# Designing a minibinder for a DUF1349 protein

Oily side chains benefit from being buried, while acidic ones need water or a polar partner. A binder has to satisfy both at this site on a DUF1349 domain-containing protein from Alphaproteobacteria, where a hydrophobic patch lies beside an exposed strand and several carboxylates.

The structures and binding effects described here come from computation, and however believable, they remain predictions.

Target sequence: MKLENLIDFEWLNEPENVNFADKEIRLVANANTDFWQALHHQIKKDNAHFFYKKTEGNFSFVVKWRFENTTPFKQCGIMARIDERNWFKASLLSKDENSPEIGTCLTVQGYSDWAGAMLSDMPNEIFYKLERRGDDFVCYYSLDGQTYIRLRQFYLRGVESEIKIGAYLASPQNESFEAVLDEIDFA

Starting 90-residue minibinder: SKELEKFMEQLEYKGVEIEVEENSITATFYYQPKNPKWKLNLRDFLALQEEVREAEAELKEAGFNIEEIELSVALVDGKLIIVIEVIFKQ

Predicted complex (target, then binder):
């Protein structure tokens, strides 16, 4: 990863610890952070960390994460966001070492969902790809950077307007989470 | 350079680790910001990294047996540490 290509990226909720090396960024998600909206239960979490650029039109966007342990529910993934109430995220969301799960959340007008699938093993690195064609999006993941598996096709309410695209991380329980962002590719 | 010297004036030296291998010697220097609330943003990191690369090239041109000089930031025991790694050829 060439860090100079990230100079136009911004933070939503910058984490307390952002550490640079030649080809990677080491990040620590603050404890008690998430992106989750359940307005019908009066629940709003929008304090997780999002490193993004603004873009218009079609794109292909890839992020790679490395980590030691994502249990419980520690997240590092990919996000497309219009605003607080309208966004998409994909990440691992594993309860424990026997429950490796990957999934997606599409939030529309403050109502989040979750669609997940079990993995066979706990990974220690993962790639996410998000492609946009008009208002249509497709998200993929890869464990090796070569074979991509589709997670979800979706709409995100768009009128050819600007969208924020980037990497996100969160730690919903009362402990922090360290992860390494070592690839961002935008085309 | 003046920019690299100015940056280093904001740091407190904390120590060095030396690793000797068959074909190389690696010296890893550790510094802390004098101001514990100071943060190095990406733009300033990239500018300083360029200054380090220029210093590396100058030292190689001057005949020093340096393979690489790297600047990074690390978190050690909850504290920001500025790391300068110098790799020498043997």
């Amino acid at each position: 990863m060439k860090l100079e290509n990230l100079i136009d990226f911004e933070w939503l909720n910058e984490p307390e610890n952002v550490n640079f090396a030649d080809k990677e960024i080491r990040l620590v998600a603050n404890a008690n952070t998430d992106f989750w909206q359940a307005l019908h239960h009066q629940i709003k979490k929008d304090n997780a960390h999002f490193f993004y650029k603004k873009t218009e039109g079609n794109f292909s966007f890839v992020v790679k994460w490395r980590f030691e342990n994502t249990t419980p529910f520690k997240q590092c993934g990919i996000m497309a966001r219009i605003d607080e109430r309208n966004w998409f995220k994909a990440s691992l969301l594993s309860k424990d070492e026997n429950s490796p799960e990957i999934g997606t959340c599409l939030t529309v007008q403050g109502y989040s969902d979750w669609a997940g699938a079990m993995l066979s093993d706990m990974p220690n690195e993962i790639f996410y790809k998000l492609e946009r064609r008009g208002d249509d999006f497709v998200c993929y993941y890869s464990l090796d950077g070569q074979t991509y598996i589709r997670l979800r096709q979706f709409y995100l309410r768009g009128v050819e307007s600007e969208i924020k695209i980037g990497a996100y991380l969160a730690s919903p329980q009362n402990e922090s989470f360290e992860a390494v962002l070592d690839e961002i590719d935008f085309a | 350079s003046k920019e690299l010297e100015k940056f280093m004036e904001q740091l407190e030296y904390k120590g060095v680790e030396i690793e000797v291998e068959e074909n190389s010697i690696t010296a890893t220097f550790y510094y802390q910001p004098k101001n514990p609330k100071w943060k190095l943003n990406l733009r300033d990191f990239l500018a300083l990294q360029e200054e380090v690369r220029e210093a590396e090239a100058e030292l190689k041109e001057a005949g020093f047996n340096i393979e690489e000089i790297e600047l990074s930031v690390a978190l050690v025991d909850g504290k920001l540490i500025i790391v300068i790694e110098v790799i020498f050829k043997q």

At the start, the binder's second helix rests against the target's Leu3, Leu6, Ile7 and Phe20, and its third strand runs alongside the target strand from Asn17 to Ala21. Each mutant is built from, and compared with, the working design, meaning the best so far.

## 1. Q49R and V76K

The binder's Gln49, in the second helix, hydrogen bonds to the target's Asp22. Val76, in the third strand, has no lasting contact with the target. Do Q49R and V76K together reduce the binder's hold?

Result: No, the predicted hold becomes much firmer, and both replacements enter the working design.

Arg49 forms a salt bridge with Asp22, while Lys76 stays clear of the target. The backbone of binder Leu71 also gains hydrogen bonds to Asp22, and binder Leu40 reaches target Phe20. The new charge pair is the likely cause, though this mutant alone cannot separate the replacements.

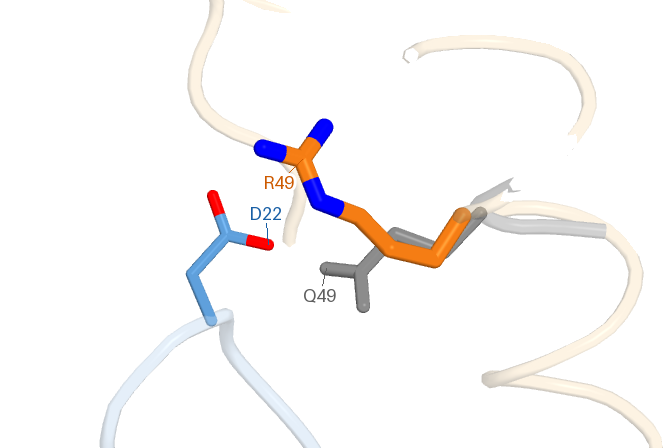
Q49R beside the target's Asp22, with the old side chain gray, the new one orange and target residues blue. Throughout, dashed lines are the polar contacts of just the one model drawn; the text follows the consensus of the predictions, so the two can differ.

## 2. R43I

The binder's Arg43, also in the second helix, grazes the target's Ile7. Does R43I help or hurt?

Result: It hurts predicted binding badly, so Arg43 stays.

Ile43 finds no steady partner, and neighboring Leu42 loses Ile7 too. Isoleucine branches close to the backbone, which may suit this helical position poorly and limit its reach.

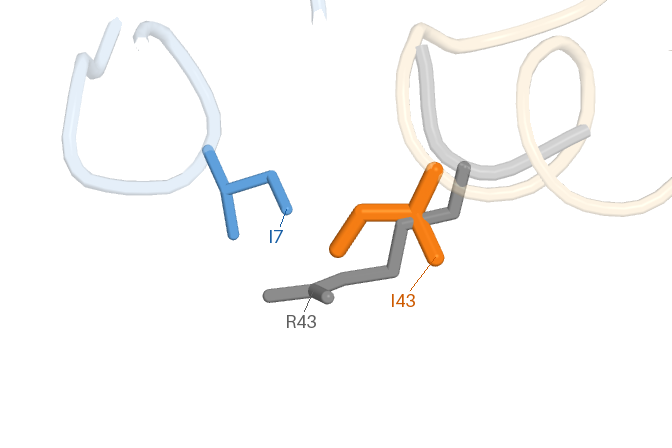
R43I and the target's Ile7.

## 3. L46I and L75F

The binder's helical Leu46 packs against the target's Leu3 and Glu4. In the strand, Leu75 makes a backbone hydrogen bond to target Asn19. Do L46I and L75F weaken or strengthen the association?

Result: They weaken it greatly in the prediction, and neither is kept.

Ile46 retains its partners and adds target Ile7, while Phe75 lies against target Asn17 without the Asn19 bond. The binder's Leu40 loses Phe20, and Leu71 loses its backbone pairing with Asp22. The binder may be seated differently, but either replacement could be responsible.

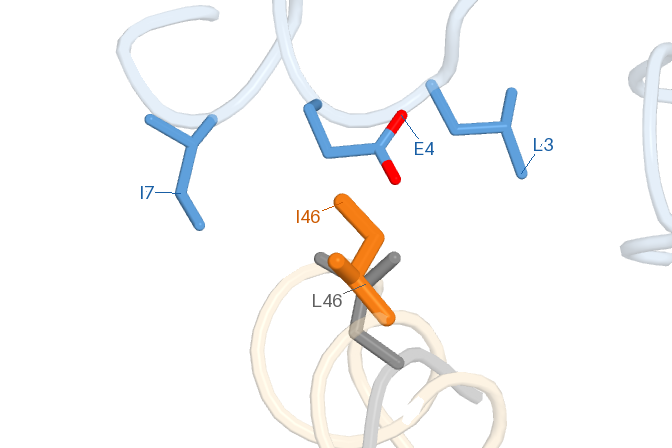
L46I with the target's Leu3, Glu4 and Ile7.

## 4. A74I

The binder's Ala74, in the third strand, sits against the target's Asn19. Does A74I loosen the binder's grip?

Result: Yes, the predicted grip is far looser, and alanine remains.

The mutant cannot be placed on the target with confidence, so there are no new contacts to interpret. Plausibly, a methyl group fits beside Asn19 where a bulkier side chain pushes the strands apart.

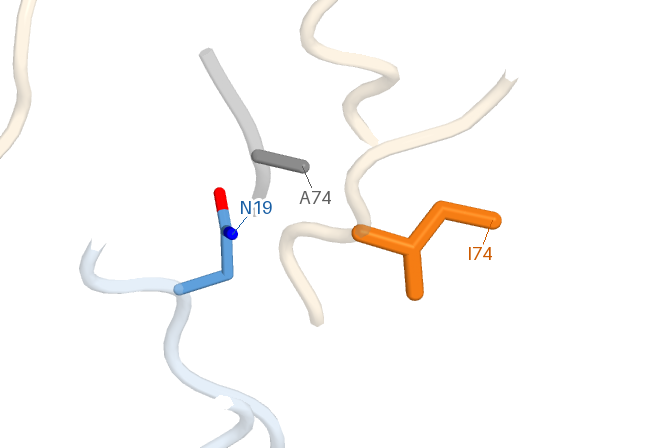
A74I next to the target's Asn19.

## 5. R49Q

The binder's Arg49 packs against the target's Asp22 and pairs with its charge. Is R49Q, which restores glutamine while leaving Lys76 in place, a help or a hindrance?

Result: It is a major hindrance to modelled binding, so Arg49 is retained.

Gln49 only brushes Asp22, Leu71 loses its backbone pairing with that residue, and the binder's Glu70 again sits near it, acid against acid. Because only position 49 changes, this supports arginine as the main source of the first mutant's gain.

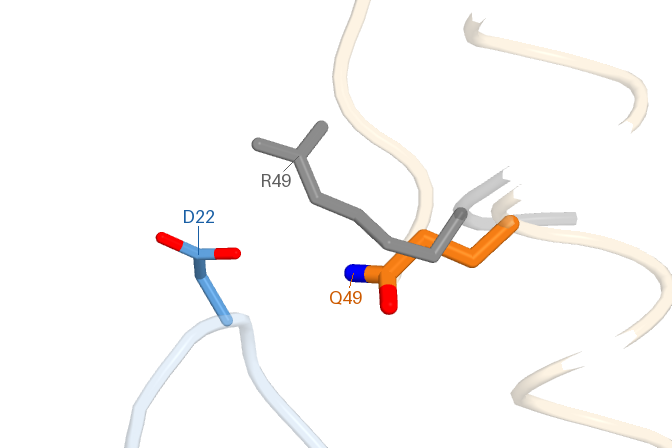
R49Q with the target's Asp22.

## 6. K39W

The binder's Lys39, in a loop, lightly touches the target's Glu14 and Pro15. Does the K39W variant associate more weakly or more strongly?

Result: Far more weakly, according to the prediction, and Lys39 stays.

No reliable bound arrangement emerges. Trading a flexible, positive side chain for a large, rigid ring system probably suits this acidic target loop poorly, although there are no contacts to confirm that.

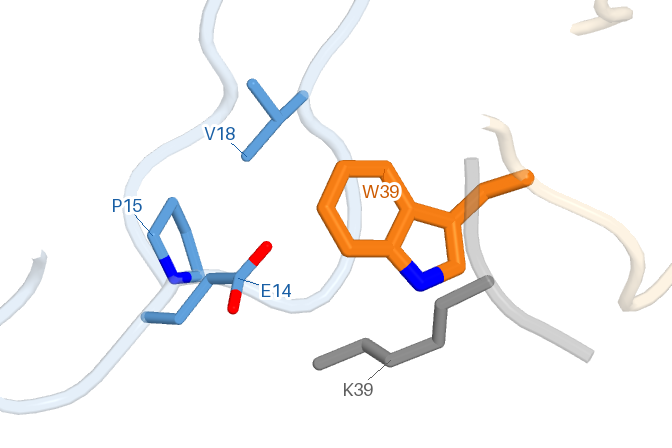
K39W near the target's Glu14, Pro15 and Val18.

## 7. F45I

From the second helix, the binder's Phe45 covers the target's Leu3, Phe20 and Ala21. Does F45I reduce the hold on the target?

Result: No, the predicted hold is essentially unaffected, and the working design keeps Phe45.

Ile45 touches only Phe20, but the binder's Leu75 and Asp77 gain backbone hydrogen bonds to target Val18 and Asn17. These may offset the lost packing. An aromatic ring appears dispensable here.

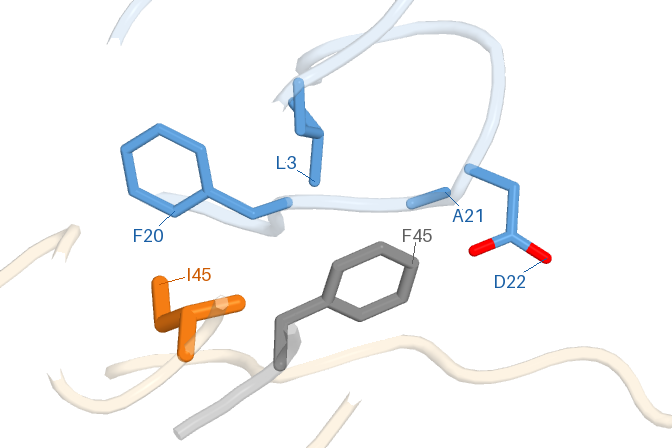
F45I among the target's Leu3, Phe20, Ala21 and Asp22.

## 8. L75M

The binder's Leu75 meets the target through a backbone hydrogen bond to Asn19. Does L75M help or hurt?

Result: It hurts considerably in the model, and leucine is retained.

Met75 preserves that bond and adds packing against target Asn17. Further along the strand, however, binder Leu71 loses its hydrogen bonds to Asp22, and Leu40 leaves Phe20. Leucine's shape may help position the strand, with the extra local contact being poor compensation.

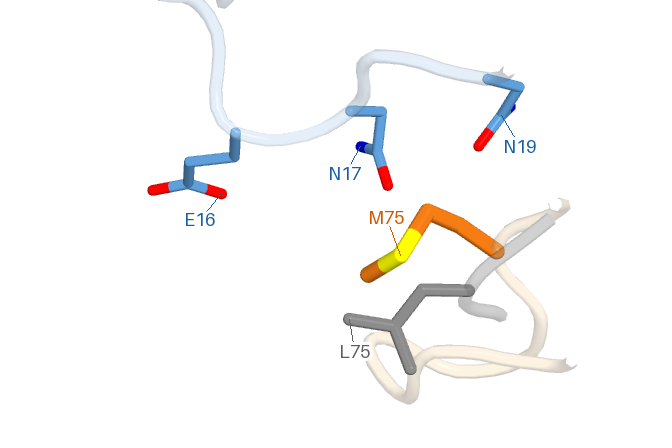
L75M alongside the target's Glu16, Asn17 and Asn19.

## 9. S72E

The binder's Ser72, in the third strand, rests against the target's Ala21. Does S72E weaken or strengthen the association?

Result: It strengthens the predicted association, and Glu72 joins the working design.

Glutamate keeps the Ala21 contact and hydrogen bonds to target Asn19. The strand pairing adjusts: binder Leu75 now bonds to Val18 instead of Asn19, Asp77 bonds to Asn17, and Leu71 gives up its backbone-to-backbone bond with Asp22. The longer side chain likely helps by reaching a polar partner that serine misses.

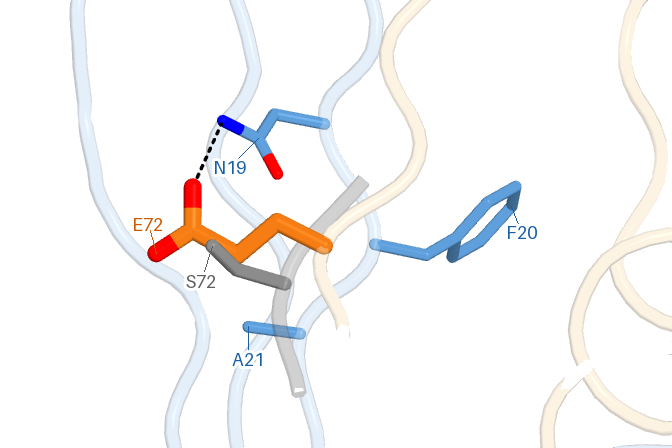
S72E with the target's Asn19, Phe20 and Ala21.

## 10. E70L and E72H

In the same binder strand, Glu70 skims the target's Asp22, while Glu72 engages Asn19 and Ala21. Do E70L and E72H loosen the hold?

Result: Yes, the computed hold drops sharply, so both glutamates stay.

Leu70 has no persistent target contact, and His72 only brushes Asn19, Phe20 and Ala21. Losing the hydrogen bond to Asn19 is a reasonable explanation, but the two replacements are not separated here.

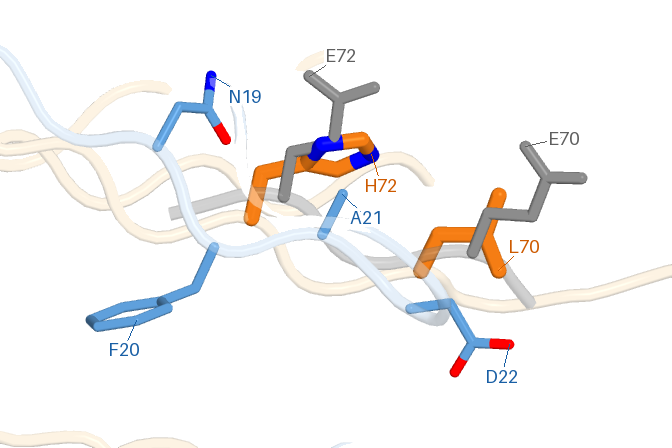
E72H and E70L with the target's Asn19, Phe20, Ala21 and Asp22.

## 11. K39R

In the working design, the binder's Lys39 now packs against the target's Glu14. Does K39R help or hurt?

Result: Neither, as predicted binding is about the same, and lysine remains.

Arg39 makes the same contact. Together with the tryptophan mutant, this suggests that a long, flexible, positive side chain suits the position, whichever group carries the charge.

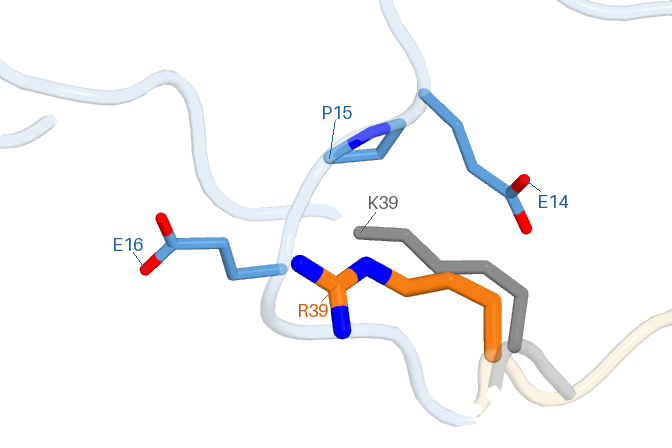
K39R beside the target's Glu14, Pro15 and Glu16.

## 12. R43L

The binder's Arg43 now lies against the target's Ile7. Does R43L weaken or strengthen the association?

Result: It does neither to any clear degree in the prediction, so Arg43 is kept.

Leu43 packs against Ile7 too, so the charge appears unnecessary. Leucine is generally more comfortable in a helix than isoleucine, which may explain their different outcomes, although they were tried in different working designs.

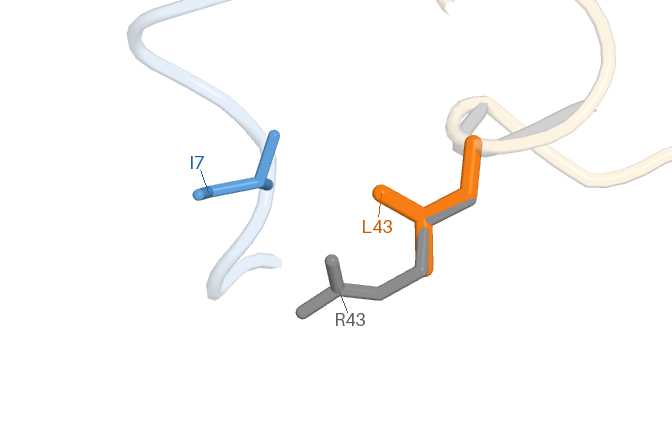
R43L and the target's Ile7.

## 13. N41K

The binder's Asn41, in the loop just before the second helix, makes only glancing contact with the target's Phe20. Does N41K reduce the binder's hold?

Result: No, the predicted hold becomes firmer, and Lys41 is carried forward.

Lysine reaches the target's Glu14, packing against it and forming a salt bridge. Binder Arg43 loses its contact with Ile7, but giving another target carboxylate a positive partner apparently outweighs that.

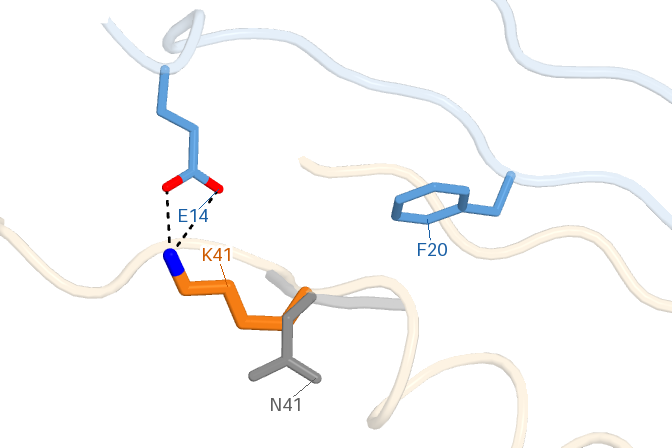
N41K with the target's Glu14 and Phe20.

## 14. L75Y

The backbone of the binder's Leu75 now pairs with that of the target's Val18. Does L75Y help or hurt?

Result: It hurts predicted binding, and Leu75 stays.

Tyr75 maintains the pairing, but binder Asp77 loses a hydrogen bond to Asn17, and Glu72 trades packing against Ala21 for packing against Asn19. As with methionine, replacing leucine seems to disturb contacts elsewhere along the strand.

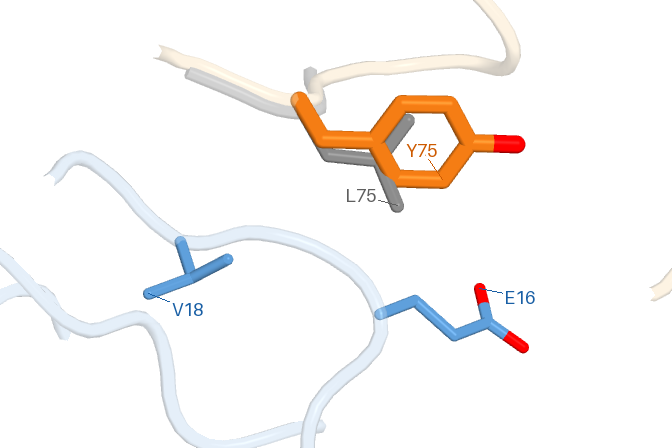
L75Y near the target's Glu16 and Val18.

## 15. L42R

Early in the second helix, the binder's Leu42 nestles among the target's Leu3, Leu6 and Phe20. Does L42R weaken or strengthen the association?

Result: It weakens the modelled association substantially, so leucine is retained.

Arg42 still touches Phe20 and hydrogen bonds to the target backbone at Leu6 and Phe9. However, it gives up packing against both leucines, and binder Glu72 loses its bond to Asn19. The new bonds probably cannot repay the cost of putting a charge in an oily patch.

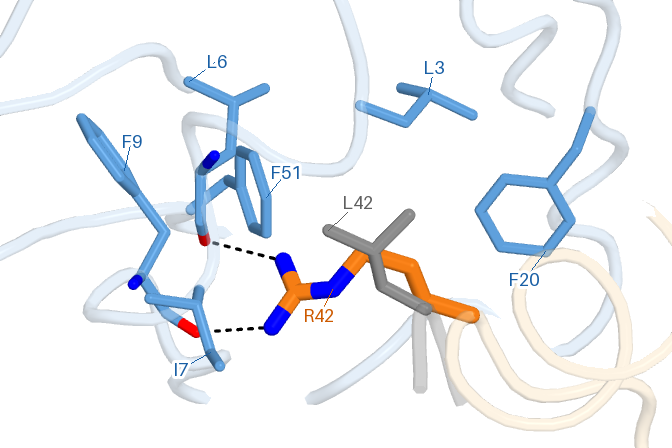
L42R among the target's Leu3, Leu6, Ile7, Phe9, Phe20 and Phe51.

## 16. E70I

The binder's Glu70 sits at the fringe of the interface, just reaching the target's Asp22. Does E70I loosen the grip?

Result: No, the predicted grip is about the same, and Glu70 remains.

Ile70 makes no stable target contact, and neighboring Leu71 loses its hydrogen bond to Asp22. This tolerance points toward E72H as the costlier half of the tenth mutant, though isoleucine is an imperfect stand-in for leucine.

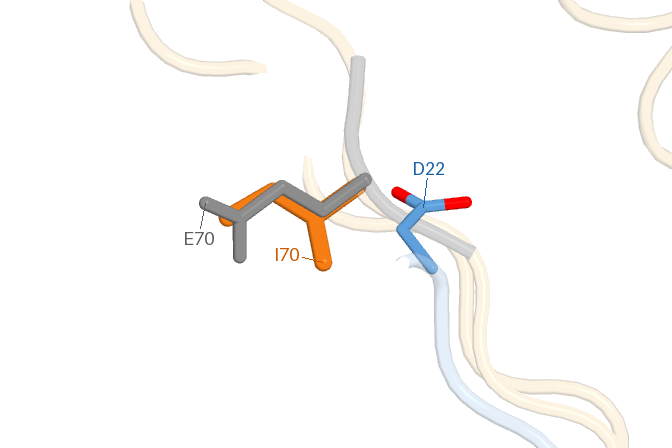
E70I and the target's Asp22.

## What this target wants from a binder

The best design is the thirteenth mutant, which carries N41K, Q49R, S72E and V76K. It has a confidently modelled interface and is predicted to bind far better than the starting design.

Final sequence: SKELEKFMEQLEYKGVEIEVEENSITATFYYQPKNPKWKLKLRDFLALREEVREAEAELKEAGFNIEEIELEVALKDGKLIIVIEVIFKQ

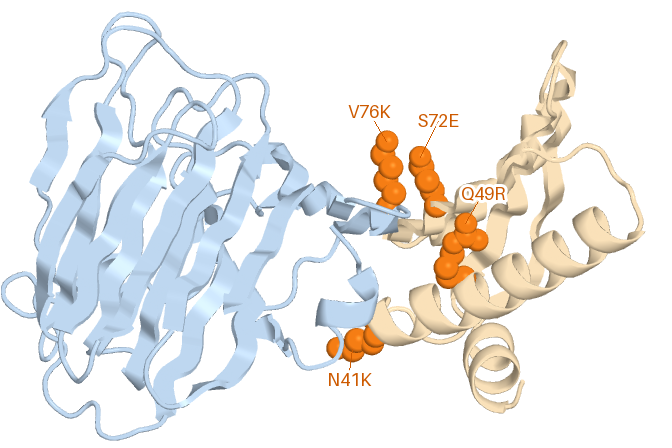
The final complex, with the target pale blue, the binder pale orange and side chains that differ from the start as orange spheres.

The predictions favor a hydrophobic center flanked by positive charges. The binder's Leu40, Leu42, Phe45 and Leu46 cover the target's nonpolar surface around Leu3 and Phe20, with isoleucine tolerated at position 45. On either side, binder Arg49 pairs with target Asp22 and binder Lys41 with target Glu14, while lysine or arginine suits position 39.

They also favor backbone pairing of the binder's Val73 and Leu75 with the target's Phe20 and Val18. That binder strand does best with glutamate at 72 to reach target Asn19, a small alanine at 74 and leucine at 75. Position 70 appears more forgiving, and Lys76 has no demonstrated benefit of its own.

The predictions argue against tryptophan at binder position 39, arginine at 42, isoleucine at 43 or 74, glutamine at 49, and methionine or tyrosine at 75. A new local contact is a poor bargain when it unsettles the packing and strand pairing around it.